An exposed β-strand edge sets a binder a mixed chemical problem: backbone groups need hydrogen-bond partners, nearby nonpolar side chains need cover, and the surrounding charges of both signs need compatible neighbors. The site considered here is such an edge, on a type III secretion system effector protein from Enterobacterales.

Target sequence: MKDAYESVRKTKHGKEMIDKLESSNHTYIFREPRKGMEHTCYDPTEFIFYIEKDSDHTSCQSQGKDKACKMTPTPLSVVIAHEMGHAMGEKDDDPGHMNNVKKYENPVRKEMGIPDRMKY

Starting design, a 72-residue minibinder: LAKIFFEDDLDFVSDEEFDRLFEEFYRENYDRVRREVEQDPDYPDPDSEAAIRESARNQHKKKLFEEHAAAQ

This is the structural model for those sequences.
């Protein structure tokens, strides 16, 4: 999990998010989900990133213009970048839930040479 | 001060010592943590000692990390 976090820091957009976390008045913990918790998420009340390390995270990844996106394994670093976007204030409450992906996840993907995520 | 902690880096205290310190923290903070859990939509409100203990455990970990970092 720490190595994936540091991979996000190597990107410009990832470093901007991390600098905000590290300069805040809050203490953050990255951990596995609680027993009975369904999935990877961010808790904005406790400032906890719940990250499933061993889950088969997938997302519909671009295959280029005029092709349907393909469900593709998501690197843990990209998973972490998405959840940091929630800590930046993007709460998946928009229609289609793509604001966090467009604003925080896809810029990190682009810097890592990973095609854009096309659907929530 | 370090503000980002990874649960796997909680290795500066033994599991036995962690559990001993946690029981003291839990006893001292139970009423406060219970109220916080009852108000948190991410914790279902079962009759849930388990949810209260888990939240208290997260808070205790933060405290241990912060104290350890400050001592370095």
């Amino acid at each position: 999990m720490k190595d994936a976090y540091e991979s996000v820091r190597k990107t410009k957009h990832g470093k901007e998010m991390i600098d905000k976390l590290e300069s805040s008045n809050h203490t953050y913990i990255f951990r596995e989900p609680r027993k009975g918790m369904e999935h990877t998420c961010y808790d904005p009340t406790e400032f906890i990133f719940y990250i499933e390390k061993d889950s088969d995270h997938t997302s519909c990844q671009s295959q280029g213009k005029d092709k349907a996106c393909k469900m593709t394994p998501t690197p843990l670093s990209v998973v972490i970048a998405h959840e940091m976007g929630h800590a930046m204030g993007e709460k998946d409450d928009d229609p289609g839930h793509m604001n966090n992906v467009k604003k925080y996840e896809n810029p990190v993907r682009k810097e890592m040479g990973i095609p854009d995520r096309m659907k929530y | 001060l370090a503000k980002i902690f990874f649960e796997d880096d909680l290795d500066f205290v033994s599991d036995e010592e962690f559990d001993r310190l946690f029981e003291e923290f839990y006893r001292e903070n139970y009423d406060r943590v219970r109220r916080e859990v009852e108000q948190d939509p991410d914790y279902p409100d079962p009759d849930s000692e388990a949810a209260i203990r888990e939240s208290a455990r997260n808070q205790h970990k933060k405290k241990l990390f912060e104290e350890h970092a400050a001592a370095q």

All structures and binding outcomes here are computed, and none is measured. Initially, binder residues 3 to 7 pair with the target strand at Tyr28 and Phe30, while the binder's second helix lies across target Thr27, Ile29 and Arg31. Each mutant is built on, and compared with, the best design so far, called the baseline.

The first replacement, Lys3His, alters a loop residue just before the binder's strand, whose backbone hydrogen-bonds to that of target Tyr28. Modeling suggests that the binder loses affinity. The mutant has no reliable predicted placement, and a backbone contact does not explain why the side chain matters.

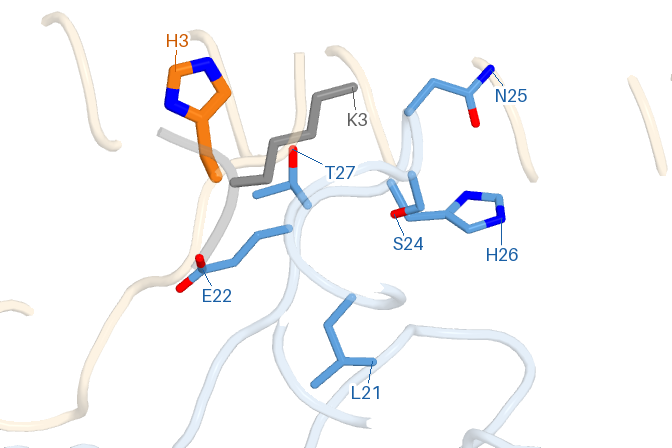
Lys3His near target Glu22, Ser24 and Thr27, with the old side chain gray, the new one orange and target residues blue. Here and below, any dashes link polar atoms that lie close in one sampled model; some don't hold up in repeat predictions, and the text doesn't count them.

Glu54Asp shortens a second-helix side chain that forms a salt bridge with target Arg31 and rests against Arg34. The binder bearing it is predicted to underperform the baseline. Its bound arrangement is uncertain, but aspartate keeps the charge, so the missing methylene may leave the carboxylate short of Arg31.

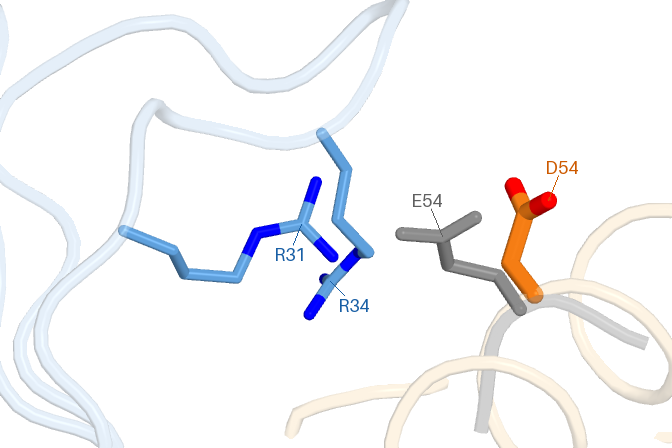
Glu54Asp with target Arg31 and Arg34.

The next mutant combines Glu54Asp with Phe65Leu, which replaces a second-helix ring lying on target Ile29. As a binder, it is presumably inferior to the baseline. No dependable complex emerges, and since Glu54Asp is unfavorable alone, the leucine's contribution is unclear.

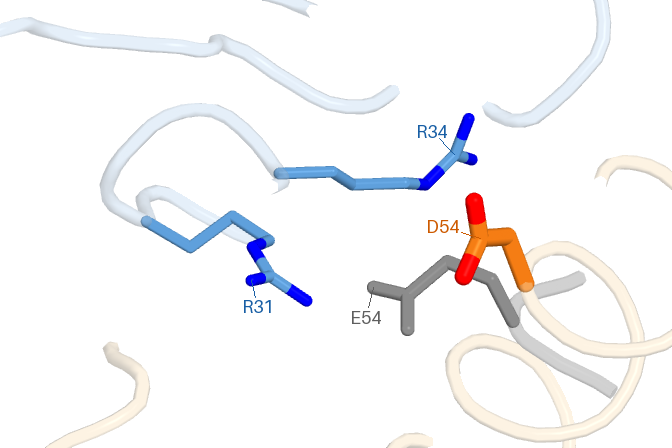
The Glu54Asp replacement of the double mutant, beside target Arg31 and Arg34.

Phe6Ala, Lys62Glu and Glu66Gln come together. On the binder's strand, Phe6 sits among target Met1, Lys2, Tyr5 and Phe30. On the second helix, Lys62 hydrogen-bonds to the backbone of target Thr27 and Glu46, and Glu66 bonds to Thr27. This form performs far worse than the baseline in the prediction and cannot be placed reliably. Lost aromatic cover and the loss of lysine's hydrogen-bond donor are plausible causes, though neither is isolated.

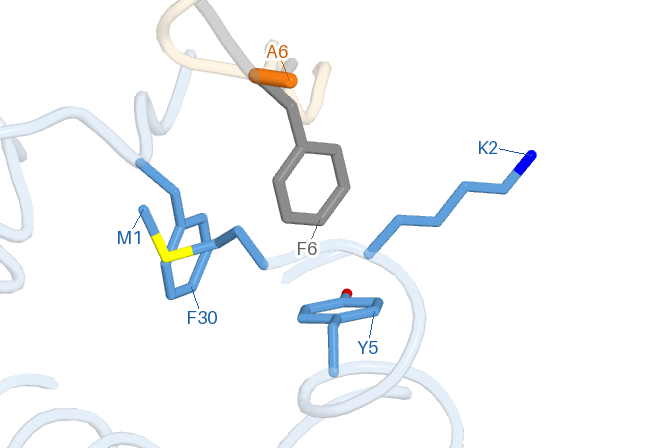
Phe6Ala among target Met1, Lys2, Tyr5 and Phe30.

Phe65Lys puts a flexible, charged chain in place of the ring covering target Ile29. After this replacement, the predicted affinity is lower. The new contacts are uncertain, but the result is consistent with Ile29 preferring a broad nonpolar partner.

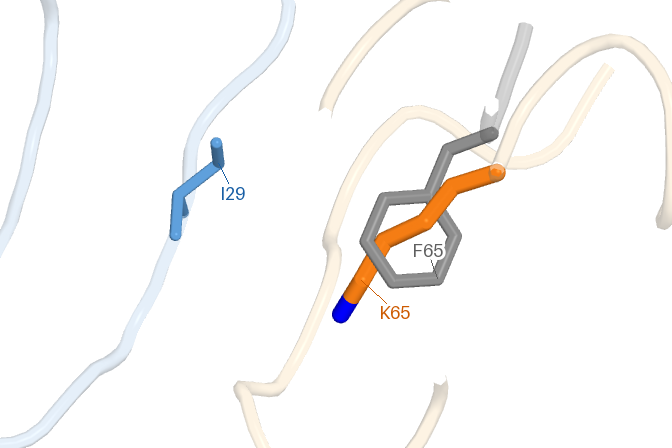
Phe65Lys next to target Ile29.

Phe5Arg changes a binder strand residue that leans on target Thr27 and shares backbone hydrogen bonds with Tyr28 and Phe30. Modeling suggests a loss of affinity, with no well-defined complex. Arginine can make the same backbone bonds, so the likelier cost is exchanging a flat hydrophobic surface for a charge.

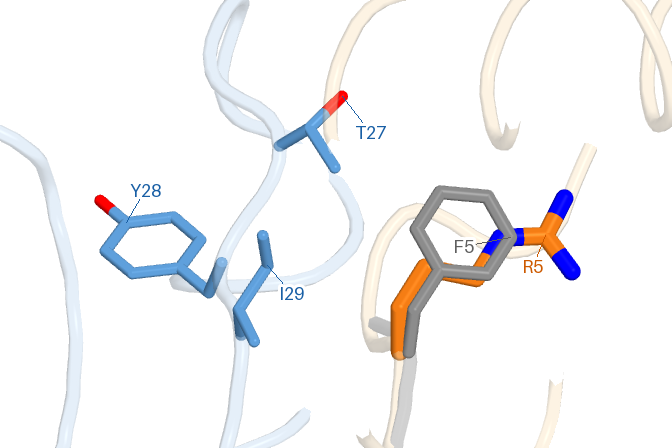
Phe5Arg alongside target Thr27, Tyr28 and Ile29.

Asp45Val removes an acid from the loop between the binder's helices, at a position with no persistent target contact. The binder bearing it is predicted to outperform the baseline, and Val45 is carried forward. Valine makes no lasting contact either, so the contacts do not explain the gain. A change in the shape or charge of this acidic loop is one possibility.

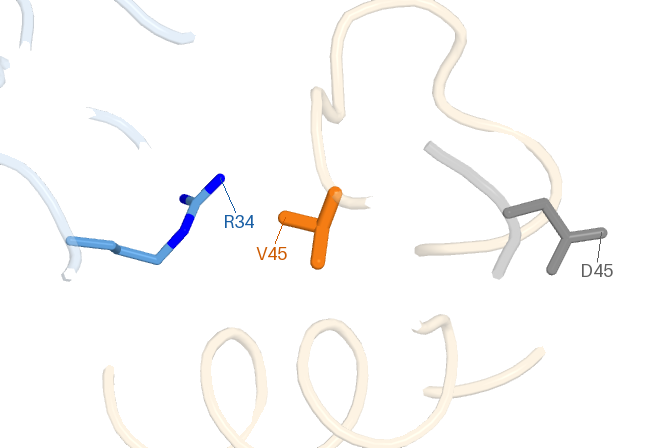
Asp45Val with target Arg34.

Asp42Gln neutralizes another acid in that loop. Binder Asp42 lies near target Asp43 in the starting design but has no stable contact in the present baseline. The replacement presumably makes the binder superior, and the mutant becomes the baseline. Gln42 makes a backbone hydrogen bond to target Arg34 and rests against Asp43, an approach probably easier for an amide than for another carboxylate.

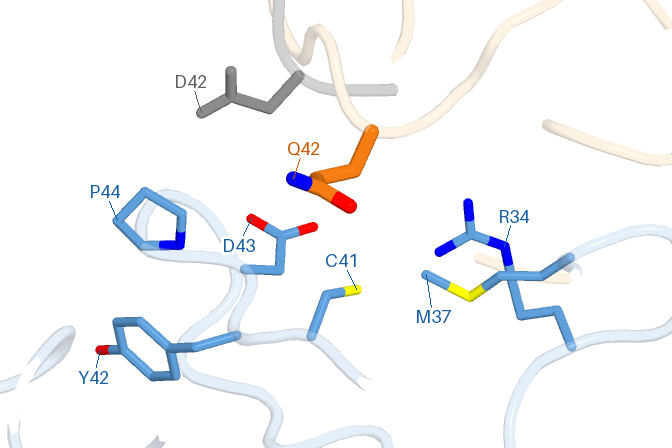
Asp42Gln near target Arg34, Asp43 and Pro44.

Phe22Leu shrinks a residue of the binder's first helix that does not engage the target. This form is computed to perform far worse than the baseline. Leu22 also stays off the target, yet binder Gln42 and Tyr43 lose contacts with target Arg34, and binder Asn58 loses its hydrogen bond to target Tyr50. Altered packing within the binder may shift these residues.

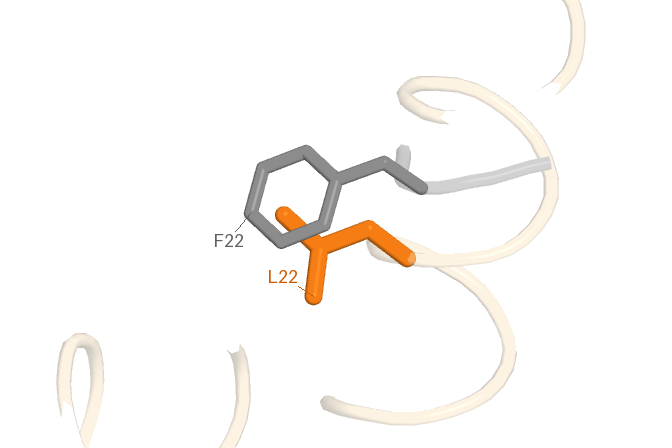
Phe22Leu, with no target residue close enough to draw.

Phe22Leu is next paired with Arg57Tyr, at a second-helix position that likewise lacks a regular target partner. The expected affinity is lower than the baseline's. Tyr57 only grazes target Arg31, binder Lys61 settles against target Ile29, and binder Gln42 loses its contacts with target Arg34 and Asp43. The setback is milder than with Phe22Leu alone, perhaps because the helix gains some packing.

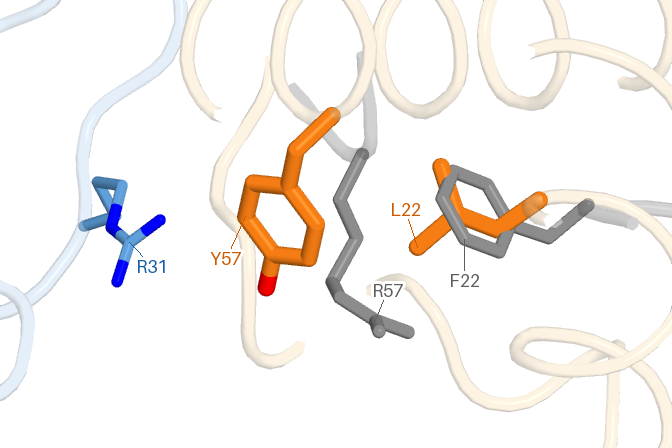
Arg57Tyr and Phe22Leu with target Arg31.

Arg57Tyr is then made alone, replacing the unengaged arginine while binder Phe22 stays. Modeling suggests a large loss of affinity. The tyrosine finds no lasting partner, and binder Gln42 loses its bond to target Arg34, although binder Asp40 is no longer near target Asp43 and Glu46. In this setting, the ring seems to disturb the loop without adding contact of its own.

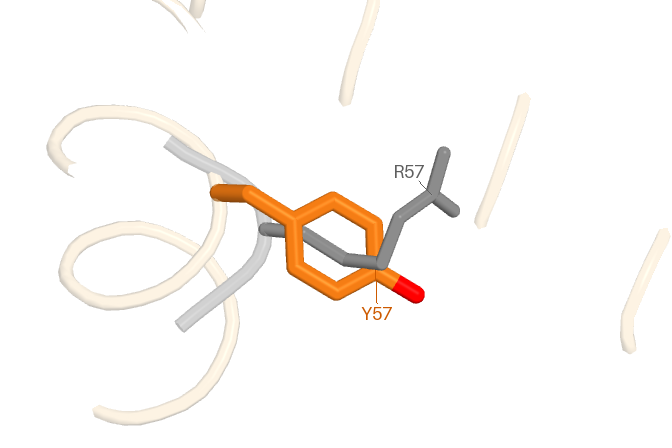
Arg57Tyr, with no target residue within drawing distance.

Lys62Arg keeps the charge of the helix residue that lies across target Thr27 and Ile29 and bonds to the backbone of Thr27 and Glu46. The binder bearing it is predicted to underperform the baseline by a wide margin and has no trustworthy bound structure. Charge alone appears insufficient, and the broad guanidinium group may not fit where lysine's compact amine does.

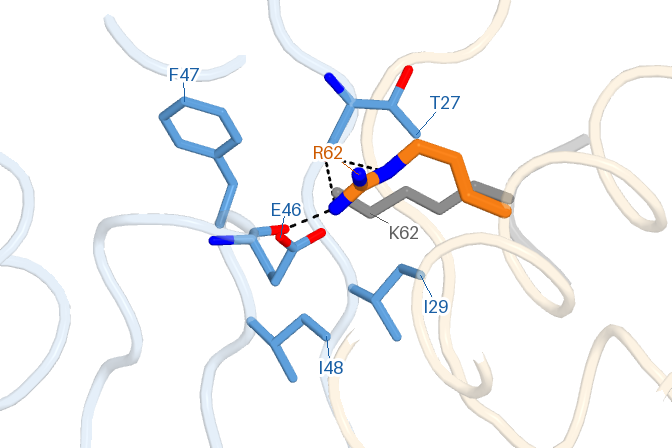
Lys62Arg among target Thr27, Ile29 and Glu46.

Asp40Arg, Tyr43Phe and Glu54Pro are made together. In the binder's loop, Asp40 touches target Thr45 near the acids Asp43 and Glu46, while Tyr43 contacts target Arg34 and hydrogen-bonds to Glu46. Binder Glu54 pairs with target Arg31. The combination presumably makes the binder far inferior to the baseline, and its placement is unresolved. Proline removes a salt bridge and can distort a helix, and phenylalanine lacks the bonding hydroxyl, but no single replacement can be blamed.

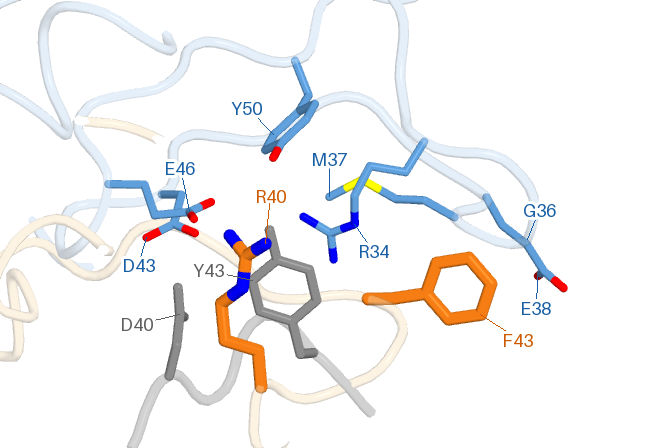
Asp40Arg and Tyr43Phe near target Arg34, Asp43 and Glu46.

Arg57Tyr is now combined with Lys61Leu, one helical turn away, where the binder's lysine holds a positive charge close to target Arg31. This form is predicted to perform better than the baseline, and both replacements are kept. Tyr57 lies against Arg31, Leu61 and binder Phe5 meet target Ile29, and binder Glu54 gains a hydrogen bond to target Tyr50. Because Arg57Tyr alone is strongly unfavorable, Lys61Leu makes the difference in this pair, probably by relieving repulsion and letting the helix seat the ring. Leucine without the tyrosine is untested.

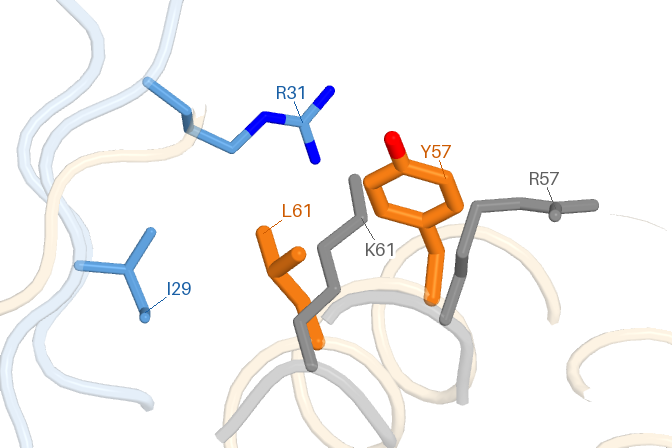
Lys61Leu and Arg57Tyr with target Ile29 and Arg31.

Glu7Asn alters the residue just after the binder's strand, which bonds to the backbone of target Phe30 and forms a salt bridge with Arg31. After the replacement, the computed affinity is lower. Asn7 keeps the backbone bond and still touches Arg31, which points to the missing salt bridge as the likely cost. Binder Lys62 also loses its bond to target Thr27.

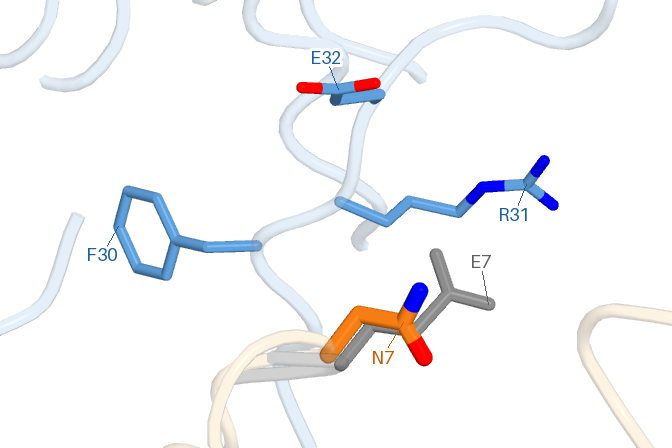
Glu7Asn beside target Phe30, Arg31 and Glu32.

Asp40Glu lengthens a binder loop acid that now hydrogen-bonds to target Thr45. Modeling suggests that the binder retains about the same affinity, and the baseline keeps aspartate. Glu40 rests against Thr45 instead of bonding to it, and binder Lys3 gains contact with target Thr27, apparently an even exchange.

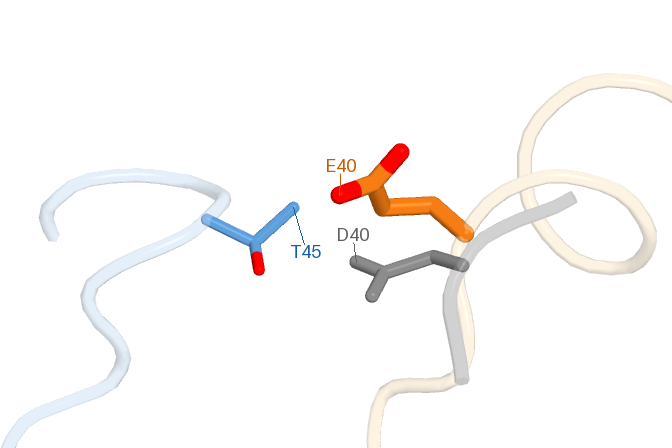
Asp40Glu next to target Thr45.

Lys62Tyr places an aromatic ring where the binder's lysine reaches the backbone of target Thr27 and Glu46. The binder bearing it is expected to underperform the baseline. Tyr62 nevertheless keeps both bonds, adds one to the backbone of target Phe47 and extends its packing to Tyr28 and Ile48. Binder Ile4, however, loses touch with target Leu21. The lost charge or the added bulk may outweigh the new contacts, and bulk would also fit the arginine result.

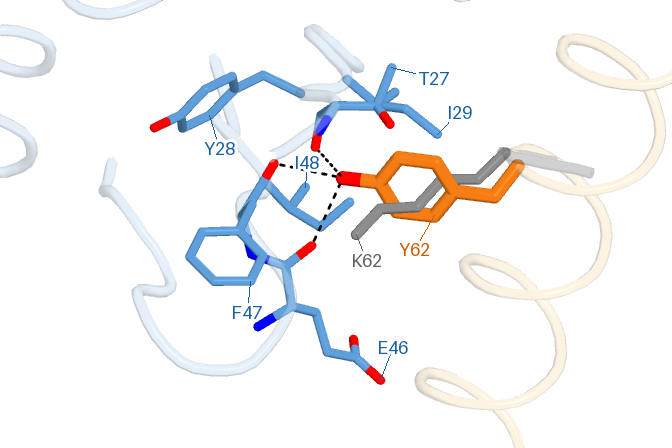
Lys62Tyr among target Thr27, Tyr28, Ile29, Glu46, Phe47 and Ile48.

Ala2Asp, Asp8Glu and Glu36Gln come as a set. Binder Ala2, near the chain's start, and Glu36, in the first helix, have no regular target contacts, while loop residue Asp8 pairs with target Lys53 but lies near Glu32. The set presumably makes the binder superior to the baseline, and all three are retained. Glu8 keeps the salt bridge, avoids Glu32 and bonds to the backbone of target Lys2. Binder Lys3 gains contacts with target Glu22 and Ser24, while binder Lys62 loses its bond to Thr27. Asp2 and Gln36 remain unengaged, but the gain cannot be assigned to any one replacement.

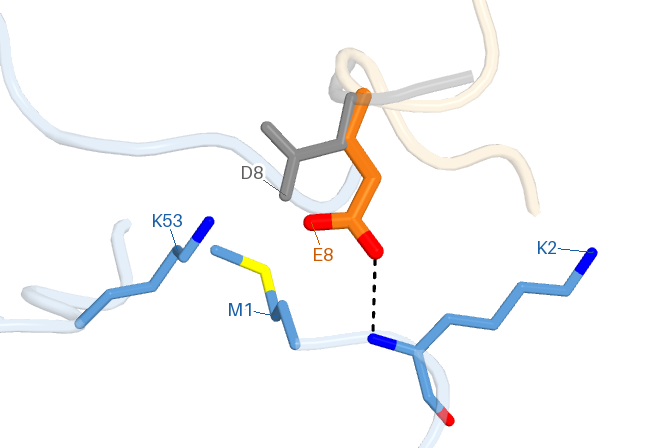
Asp8Glu with target Met1, Lys2 and Lys53.

This mutant is the best design overall and is predicted to bind far better than the start, with a confidently modeled interface. It carries Ala2Asp, Asp8Glu, Glu36Gln, Asp42Gln, Asp45Val, Arg57Tyr and Lys61Leu.

Final sequence: LDKIFFEEDLDFVSDEEFDRLFEEFYRENYDRVRRQVEQDPQYPVPDSEAAIRESAYNQHLKKLFEEHAAAQ

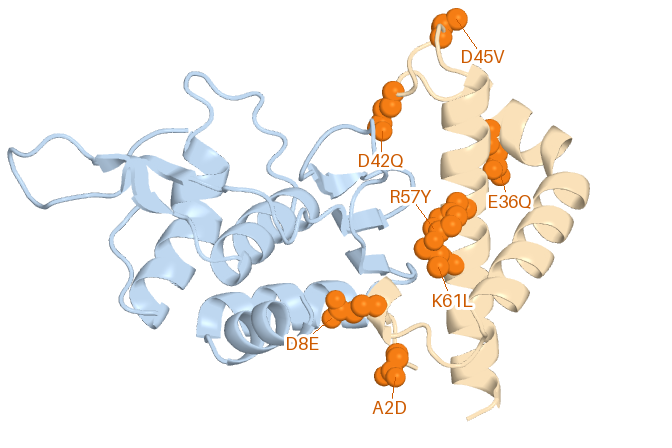
The whole final complex, with the target pale blue, the binder pale orange and side chains that differ from the start as orange spheres.

For this target, the predictions favor a binder whose residues 3 to 7 pair with the exposed strand, with lysine at 3 and hydrophobic Ile4, Phe5 and Phe6 covering the adjoining surface. Target Arg31 and Arg34 are best served by glutamates at binder positions 7 and 54, while acids at 8 and 9 meet target Lys53 and Lys2. On the second helix, the preferred set is tyrosine at 57 together with leucine at 61, lysine at 62 to reach the target backbone, and phenylalanine at 65 over target Ile29. Binder Ser55, Asn58 and Glu66 supply further hydrogen bonds, and the loop between the helices fares better with neutral residues at 42 and 45.

The predictions disfavor shortening Glu54, neutralizing Glu7, putting charges in place of the rings at 5 and 65, enlarging Lys62, and introducing Tyr57 while Lys61 remains. They also favor keeping binder Phe22, which appears to support the interface without touching the target.